# Design review of an antibody Fv against YcnE

The antibody covered a largely polar surface of YcnE, a putative monooxygenase from Bacillota. The patch comprised a short serine-glycine loop, neighbouring helices with an exposed leucine, and a flank of lysines and acidic residues.

Target sequence: MKTKENLLLNVTYTTKPGKRTEFIKTLTQLGVVEQSKQESGNIRYDYFYPLNSDDQLYLVEIWEDSKALALHTQTEHYKQLQSCKNEYLMHTQIEKFYICTTQ

Starting design: VH: QITLKESGPTLVKPTQTLTLTCTFSGFSLDSSYVGVSWIRQPPGKALEWLASIKREDRKLNNPSLKSRLTVTKDTSKNQVVLTMTNMDPVDTATYYCARIYLDHDDDTLDVVWGQGTLVTVSS VL: DIQMTQSPSSLSTSVGDRVTITCRASQGISDVLAWYQQKPGKAPKLLIYAASKLQSGVASRFSGSGSGTDFTFTISSLQPEDVATYFCQQLLIYPWTFGQGTKLEIK

Modelled complex:
Amino acid sequence: MKTKENLLLNVTYTTKPGKRTEFIKTLTQLGVVEQSKQESGNIRYDYFYPLNSDDQLYLVEIWEDSKALALHTQTEHYKQLQSCKNEYLMHTQIEKFYICTTQ
Amino acid sequence: QITLKESGPTLVKPTQTLTLTCTFSGFSLDSSYVGVSWIRQPPGKALEWLASIKREDRKLNNPSLKSRLTVTKDTSKNQVVLTMTNMDPVDTATYYCARIYLDHDDDTLDVVWGQGTLVTVSS
Amino acid sequence: DIQMTQSPSSLSTSVGDRVTITCRASQGISDVLAWYQQKPGKAPKLLIYAASKLQSGVASRFSGSGSGTDFTFTISSLQPEDVATYFCQQLLIYPWTFGQGTKLEIK
């Protein structure tokens, strides 16, 4: 049986002051969340509000493997997200982990 | 040896609900990269993907059919069930279930189709 | 949704001839594309995956190429048993979509 590691990304976006709500609206209008979840290699793609910040947004991504993430970066919805980042974001932090499922 | 077989009614009336069962063997839906998909083909027309179900009860439905589709699984019976509401004559097609193994890291795709079942929707 | 446009819709040619069928995707799908053969009354059979990789047990006269939006399927020397409908499928983004098919016949 082949052992496979899934890819977990914890992404923290720091938005420009007061821009978080507009950023979320733009992501929704572009269909980034829905289309990312519809990629064959996506396991999870969810945004979260941190409890103690008004200018940060967390994204948790789980991909079946590193190639699935590479394919994600070639999609139109990914390119649309990248094109709007300078308008809304001051900083992006990414933590990358390889994880194994127990099941 | 991986096998899948579709079962259910072959004739339904307009507005009725279609329930099709895919009974499979030789694999587990709890495995990574594996899903069962429902795909239909109207006579003489292109194939259309309807829905997929993967491990952890992850489900995807074709948005063109919106809320008409429900896909569920019973792992104790090795079955996947498709329910499609409000049937119309345009839904007449051969309905297939298929096991799809798709591993992007190895560039591996393996697809095993069921035999297919023709469902006719008419008065 | 990603539309798959396949050409030609039908093709009639002679045993031994080279056959070429194309698929074009409405947006980039990298190499996440499969080619199938379907004979009347039968379920489809996978021939090519990842745009260019030959499935185990499939004759070497079948091949595929392409990446991005433009893909080609080739039969290097047509055999009588190759009479069938051929179609592509993209598997990058749901809904997974298929080309409308190419019906291949022998003159």
């Amino acid at each position: 049986m082949k052992t496979k590691e899934n890819l977990l990304l914890n992404v923290t976006y720091t938005t420009k002051p007061g821009k978080r709500t507009e950023f979320i609206k733009t992501l929704t209008q572009l269909g980034v969340v829905e289309q990312s979840k519809q990629e064959s290699g996506n396991i999870r793609y969810d945004y979260f509000y941190p409890l103690n910040s008004d200018d940060q947004l967390y994204l948790v991504e789980i991909w079946e493997d590193s190639k699935a993430l590479a394919l994600h970066t070639q999609t139109e919805h990914y390119k649309q997200l990248q094109s709007c980042k300078n308008e809304y974001l001051m900083h992006t932090q990414i933590e990358k982990f390889y994880i194994c499922t127990t099941q | 040896q991986i096998t899948l077989k579709e079962s259910g009614p072959t004739l339904v009336k307009p507005t009725q609900t279609l329930t099709l069962t895919c009974t499979f063997s030789g694999f587990s839906l709890d495995s990574s990269y594996v899903g069962v998909s429902w795909i239909r083909q109207p006579p003489g027309k292109a194939l259309e993907w309807l829905a997929s179900i993967k491990r952890e009860d992850r489900k995807l439905n074709n948005p063109s059919l919106k809320s008409r589709l429900t896909v569920t699984k019973d792992t104790s019976k090795n079955q996947v069930v498709l329910t499609m509401t409000n049937m119309d004559p345009v839904d007449t097609a051969t309905y297939y279930c298929a096991r799809i193994y798709l591993d992007h890291d190895d560039d591996t795709l393996d697809v095993v189709w069921g035999q297919g079942t023709l469902v006719t929707v008419s008065s | 949704d990603i539309q798959m446009t396949q050409s030609p819709s039908s093709l009639s040619t002679s045993v031994g001839d080279r056959v070429t069928i194309t698929c074009r995707a409405s947006q980039g799908i990298s190499d996440v594309l499969a080619w199938y053969q379907q004979k009347p009354g039968k379920a489809p059979k996978l021939l090519i995956y990842a745009a260019s990789k030959l499935q185990s047990g499939v004759a070497s006269r079948f091949s595929g190429s392409g990446s991005g939006t433009d893909f080609t399927f080739t039969i290097s020397s047509l055999q009588p048993e190759d009479v069938a409908t051929y179609f592509c499928q993209q598997l990058l983004i749901y809904p997974w979509t298929f080309g409308q098919g190419t019906k291949l016949e022998i003159k």

All structures and binding effects here are model predictions, and experiments might show otherwise. Antibody residues are marked HC (heavy chain) or LC (light chain), while unmarked residues belong to the target. Numbering is sequential along each chain.

## CDR-H2 beside the K37 and Q38 helix

Round 1 changed L to F at HC position 60 and was predicted to boost binding. The leucine had made no consistent contact, whereas the phenylalanine grazed K37 and Q38, perhaps covering the edge of the helix better. Nearby, S40 exchanged its hydrogen bond with LC W96 for one with HC H104. This design became the current lead.

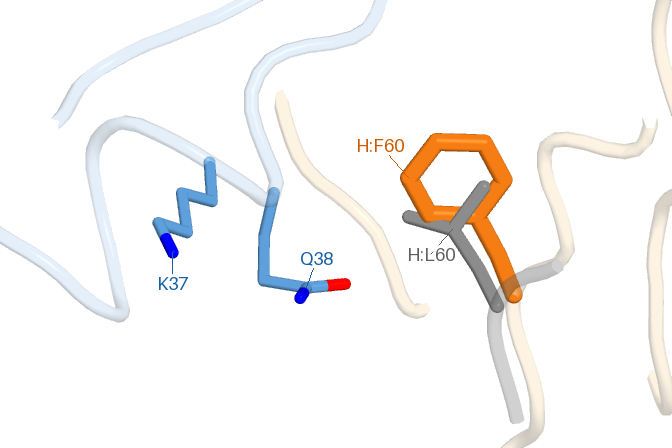
L to F at HC position 60, with the old side chain in gray, the new one in orange, and target K37 and Q38 in blue. Throughout, dashed lines are the polar contacts of just the one model drawn; the text counts only contacts that most of the models share.

## CDR-L3 and CDR-H2 around the S40 loop

In round 2, L to K at LC position 92 made the design far less likely to bind, by the model. The leucine had rested against L71 while its backbone hydrogen-bonded to S40. With lysine, the antibody could not be placed reliably, possibly because a charge was unwelcome on that nonpolar spot. The edit was dropped.

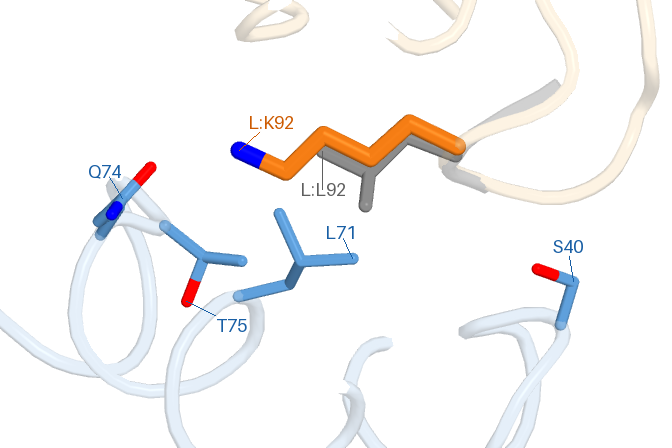
L to K at LC position 92, with target S40, L71, Q74 and T75.

Round 3 combined D to M at HC position 103, L to Y at LC position 92 and I to Y at LC position 93. The set was predicted to be very harmful and was discarded. Methionine gave up salt bridges to K2 and K4. LC Y92 still lay against L71, LC Y93 reached beyond Q38 to E39 and H77, and new polar contacts formed elsewhere. However, HC H104 lost S40 and L71, suggesting that the larger rings might have displaced CDR-H3.

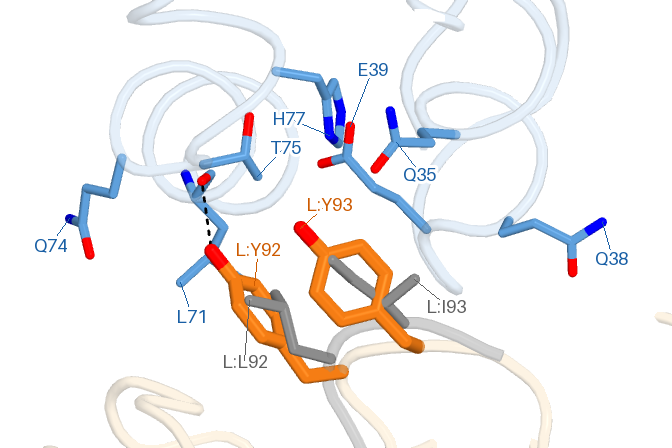
L to Y at LC position 92 and I to Y at LC position 93, with target residues including Q38, E39, L71 and H77.

Predicted binding also diminished sharply in round 4, with E to D at HC position 56, R to S at HC position 58 and L to I at LC position 92. HC E56 had only brushed Q103, but HC R58 had bonded to the N42 backbone and leaned on I43, a reach that serine probably lacked. No dependable complex emerged to separate the effects, and the current lead stood.

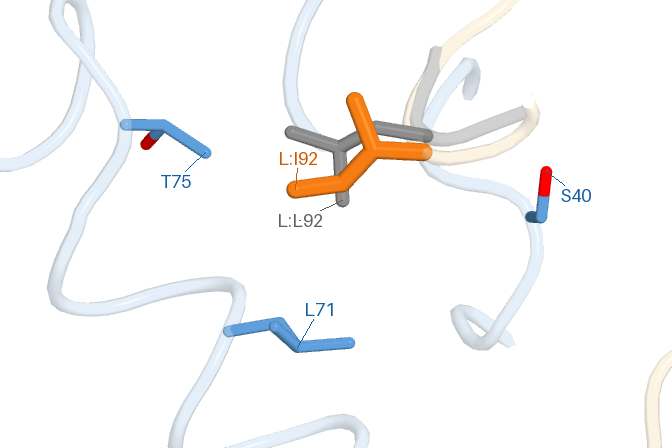
L to I at LC position 92, beside target S40, L71 and T75.

Round 5, L to R at LC position 92, was predicted to be strongly harmful and was rejected. The binding arrangement became uncertain, as it had with lysine. A long, charged side chain appeared to be a poor substitute for leucine against L71.

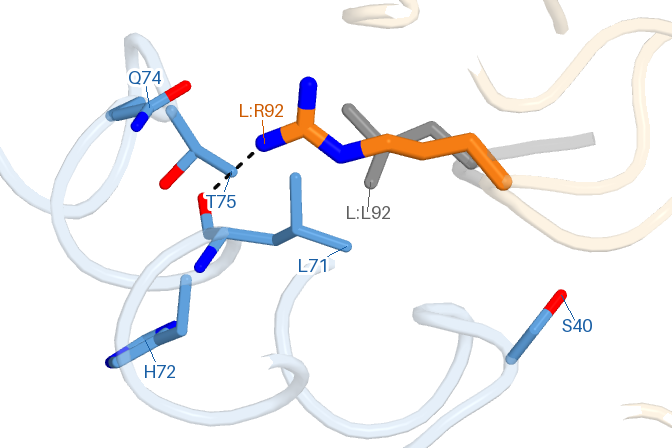
L to R at LC position 92, with target S40, L71, H72, Q74 and T75.

Round 6 introduced D to S at HC position 30, K to S at HC position 54 and Y to V at LC position 94. By the model, binding became much less likely, so none was kept. HC S30 gained only a faint contact with Q103, and LC V94 preserved the tyrosine's contacts with Q38. Losing HC K54 removed a bond to the S40 backbone and a salt bridge to E64, while HC D105 lost its bridge to K4. These polar losses plausibly contributed.

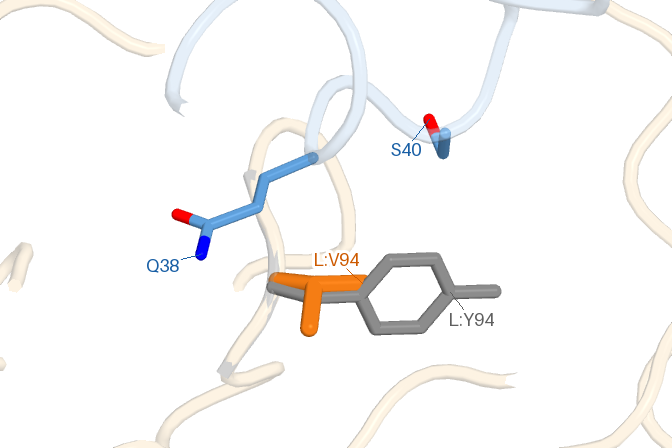
Y to V at LC position 94, with target Q38 and S40.

## CDR-H3 near D65 and the light-chain rim

The round 7 edits, R to T at HC position 58, D to A at HC position 105 and I to N at LC position 93, were predicted to diminish binding greatly. HC D105 had paired with K4 and hydrogen-bonded to S66, which alanine's methyl group could not do. The other edits replaced side chains lying against I43 and Q38. No trustworthy structure resulted, and the set was abandoned.

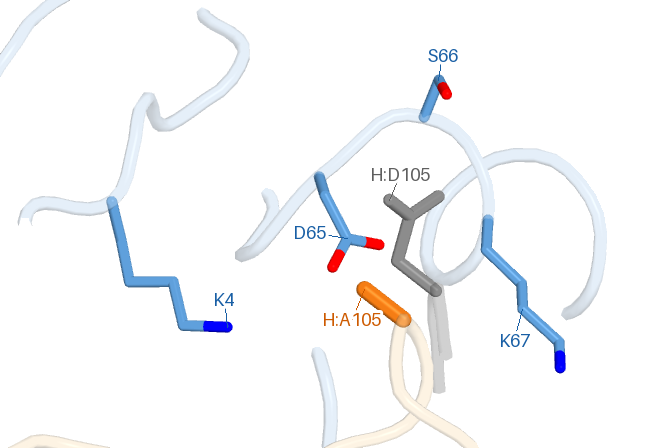
D to A at HC position 105, with target K4, D65, S66 and K67.

Round 8 brought D to S at HC position 105, S to T at LC position 30 and Y to I at LC position 94, together predicted to be very harmful. HC S105 stayed against D65 but lacked the aspartate's polar bonds. LC T30 traded a hydrogen bond to Q74 for packing against L71 and Q74, and LC I94 held on to Q38. Bonds to S40 from HC K54 and LC L92 were also lost, so the damage may have been distributed. The current lead remained.

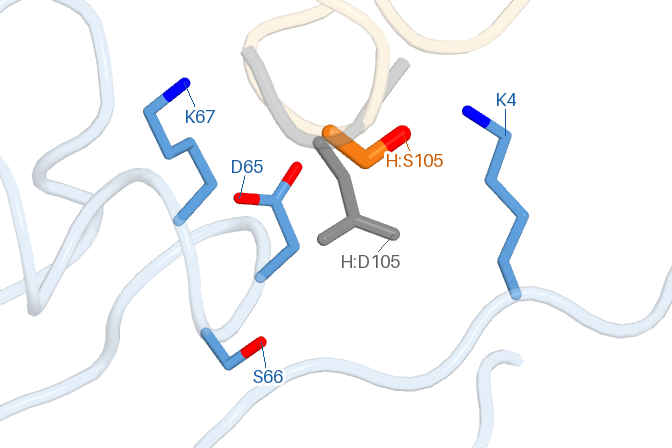
D to S at HC position 105, near target K4, D65, S66 and K67.

## Aromatic side chains near Q38 and S40

W to Q at LC position 96, in round 9, was predicted to be harmless, though no improvement. Tryptophan had sat against S40, which glutamine only skimmed, suggesting that the large ring was dispensable. The current lead kept its tryptophan.

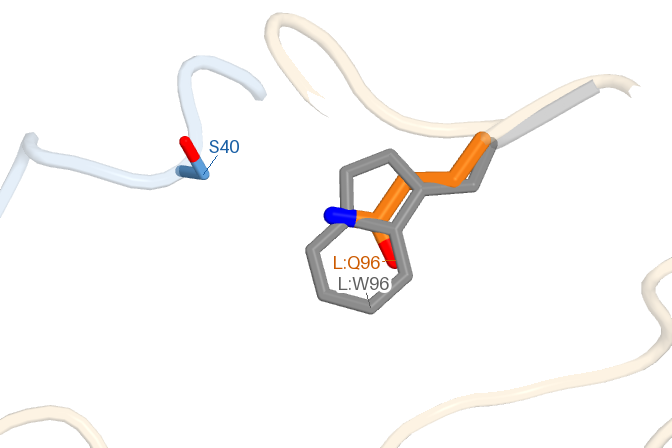
W to Q at LC position 96, next to target S40.

Round 10 changed F to Y at HC position 60 and left predicted binding about the same. Tyrosine retained the light contacts with K37 and Q38 and also brushed N42. HC D105 lost its K4 salt bridge and its backbone bond to D65 at no evident cost, hinting that neither was essential. Phenylalanine was retained.

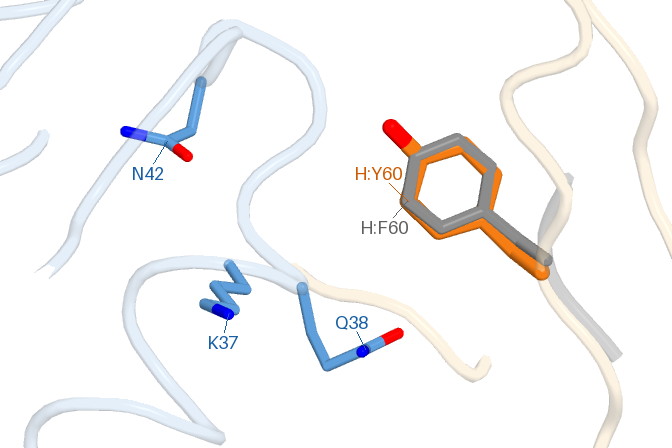
F to Y at HC position 60, with target K37, Q38 and N42.

In round 11, F to L at HC position 60, Q to N at LC position 27 and Y to S at LC position 94 made binding less likely, by the model. HC L60 packed against Q38, and LC N27 remained marginal at E76. LC S94 hydrogen-bonded to Q38 but lost the ring's packing, while backbone bonds from HC D105 to D65 and LC L92 to S40 disappeared. Reduced aromatic cover around Q38 may have mattered. The edits were not kept.

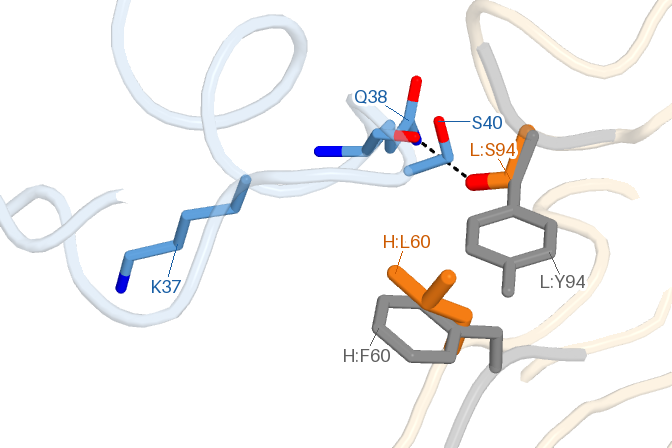
Y to S at LC position 94 and F to L at HC position 60, with target K37, Q38 and S40.

## The heavy-chain loops, the charged flank and L71

Round 12 tried Y to E at HC position 33, R to H at HC position 58 and D to W at HC position 105. Predicted binding diminished steeply, and the current lead was unchanged. HC Y33 had lain against K4 and E64, so glutamate risked repulsion from E64. The other edits replaced partners of N42 and D65, but without a credible complex the cause stayed unresolved.

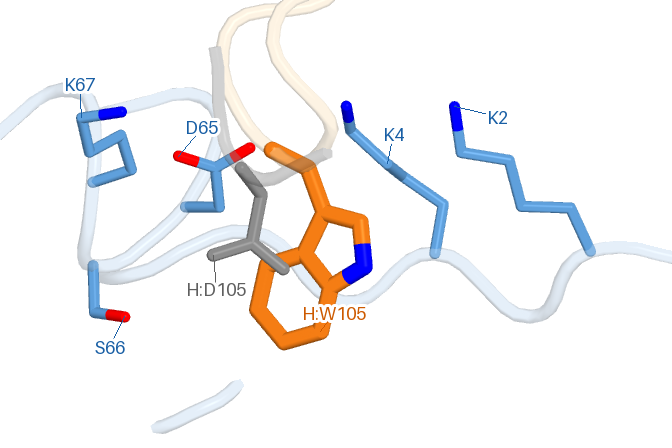
D to W at HC position 105, with target K2, K4, D65, S66 and K67.

Round 13 changed Y to W at HC position 33, D to L at HC position 106 and L to G at LC position 92, a set predicted to be severely harmful and not carried forward. The model found no convincing placement. Tryptophan added bulk near E64, leucine could not reproduce the salt bridges to K2 and K4, and glycine offered L71 no side chain. Any of these could have contributed.

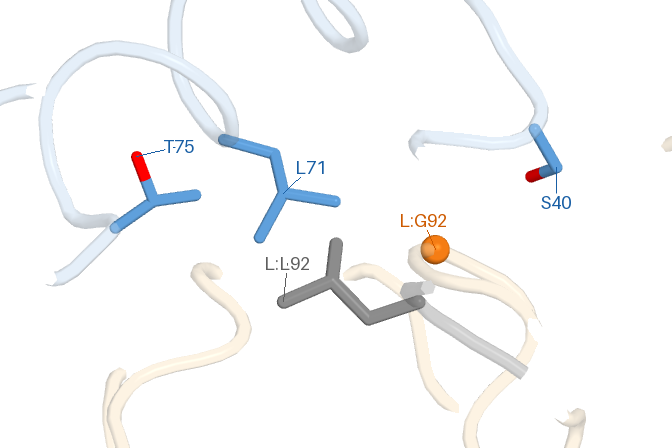
L to G at LC position 92, with target S40, L71 and T75.

Round 14 changed D to S at HC position 103, H to F at HC position 104 and D to N at HC position 107, a set predicted to be helpful. Histidine had hydrogen-bonded to S40 and touched K67 and L71. Phenylalanine lost that bond but nestled against S40, G41, K67, A68 and L71, while LC W96 regained its bond to S40. The salt bridges from HC D103 to K2 and K4, HC D107 to K67, and HC D106 to K2 disappeared. Broader packing and less repulsion near D65 may have outweighed those losses, although no edit was tested alone. This design became the current lead.

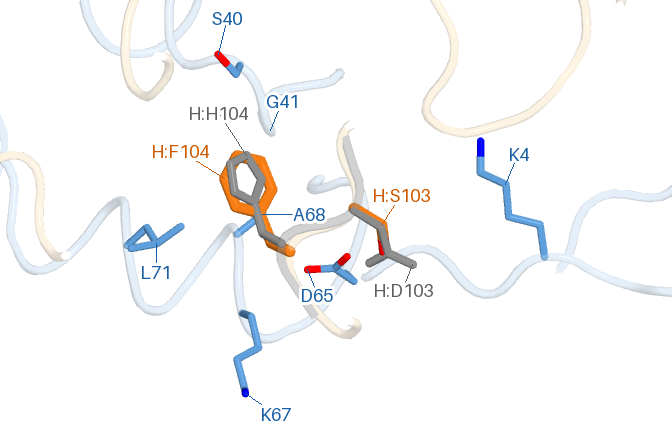
H to F at HC position 104 and D to S at HC position 103, with target residues including S40, G41, D65, K67, A68 and L71.

With R to D at HC position 55, R to S at HC position 58 and S to T at LC position 30, the round 15 design was far less likely to bind, by the model, and was set aside. HC R55 had lightly touched N6, I43 and Q103, as LC S30 had L71 and Q74. Losing the hold of HC R58 on N42 and I43 was a possible cause, as was the shift in charge, but the structure was too uncertain to tell.

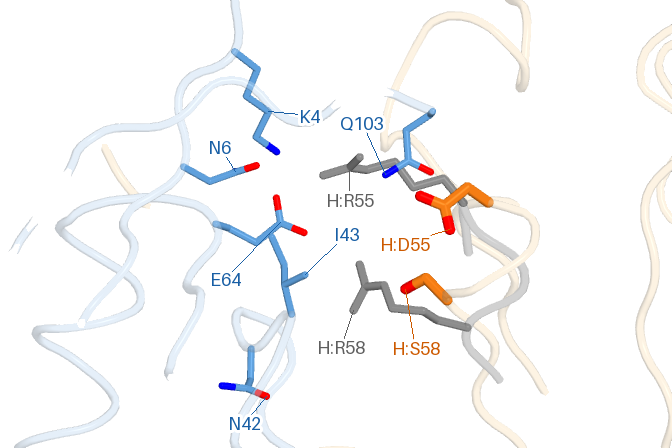
R to D at HC position 55 and R to S at HC position 58, with target residues including N6, N42, I43 and Q103.

## The interface as a whole

The best design came from round 14 and carried HC F60, HC S103, HC F104 and HC N107. By the model, it was far more likely to bind than the starting design, and its interface was predicted with moderate confidence.

Final design: VH: QITLKESGPTLVKPTQTLTLTCTFSGFSLDSSYVGVSWIRQPPGKALEWLASIKREDRKFNNPSLKSRLTVTKDTSKNQVVLTMTNMDPVDTATYYCARIYLSFDDNTLDVVWGQGTLVTVSS VL: DIQMTQSPSSLSTSVGDRVTITCRASQGISDVLAWYQQKPGKAPKLLIYAASKLQSGVASRFSGSGSGTDFTFTISSLQPEDVATYFCQQLLIYPWTFGQGTKLEIK

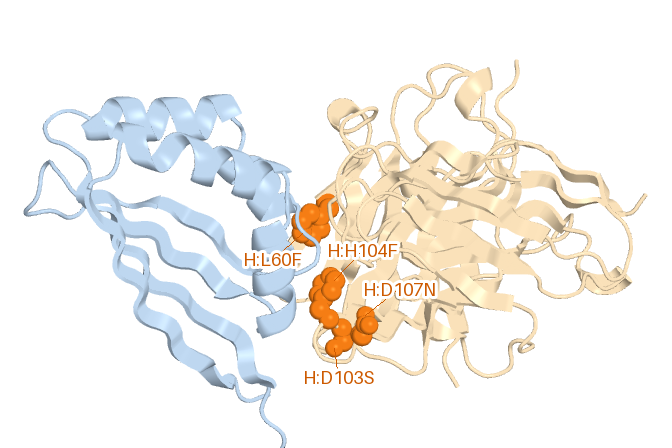
The final complex, with the target in pale blue, the binder in pale orange, and side chains that differ from the start as orange spheres.

The predictions favored a CDR-L3 backbone hydrogen-bonded to Q38 and S40, with nonpolar cover over L71 from LC L92, LC V32 and HC F104. They also favored an aromatic ring at HC position 60, whereas the ring at LC position 96 was replaceable. Long, basic side chains at HC positions 54 and 58, aspartate at HC position 105 and tyrosine at LC position 94 looked worth preserving, although they were altered only in combinations.

The clearest thing to avoid was a positive charge at LC position 92, and every design lacking that leucine fared far worse in the predictions. Several salt bridges to the target's lysines appeared expendable, at least when CDR-H3 also placed a hydrophobic ring between the S40 loop and the L71 helix.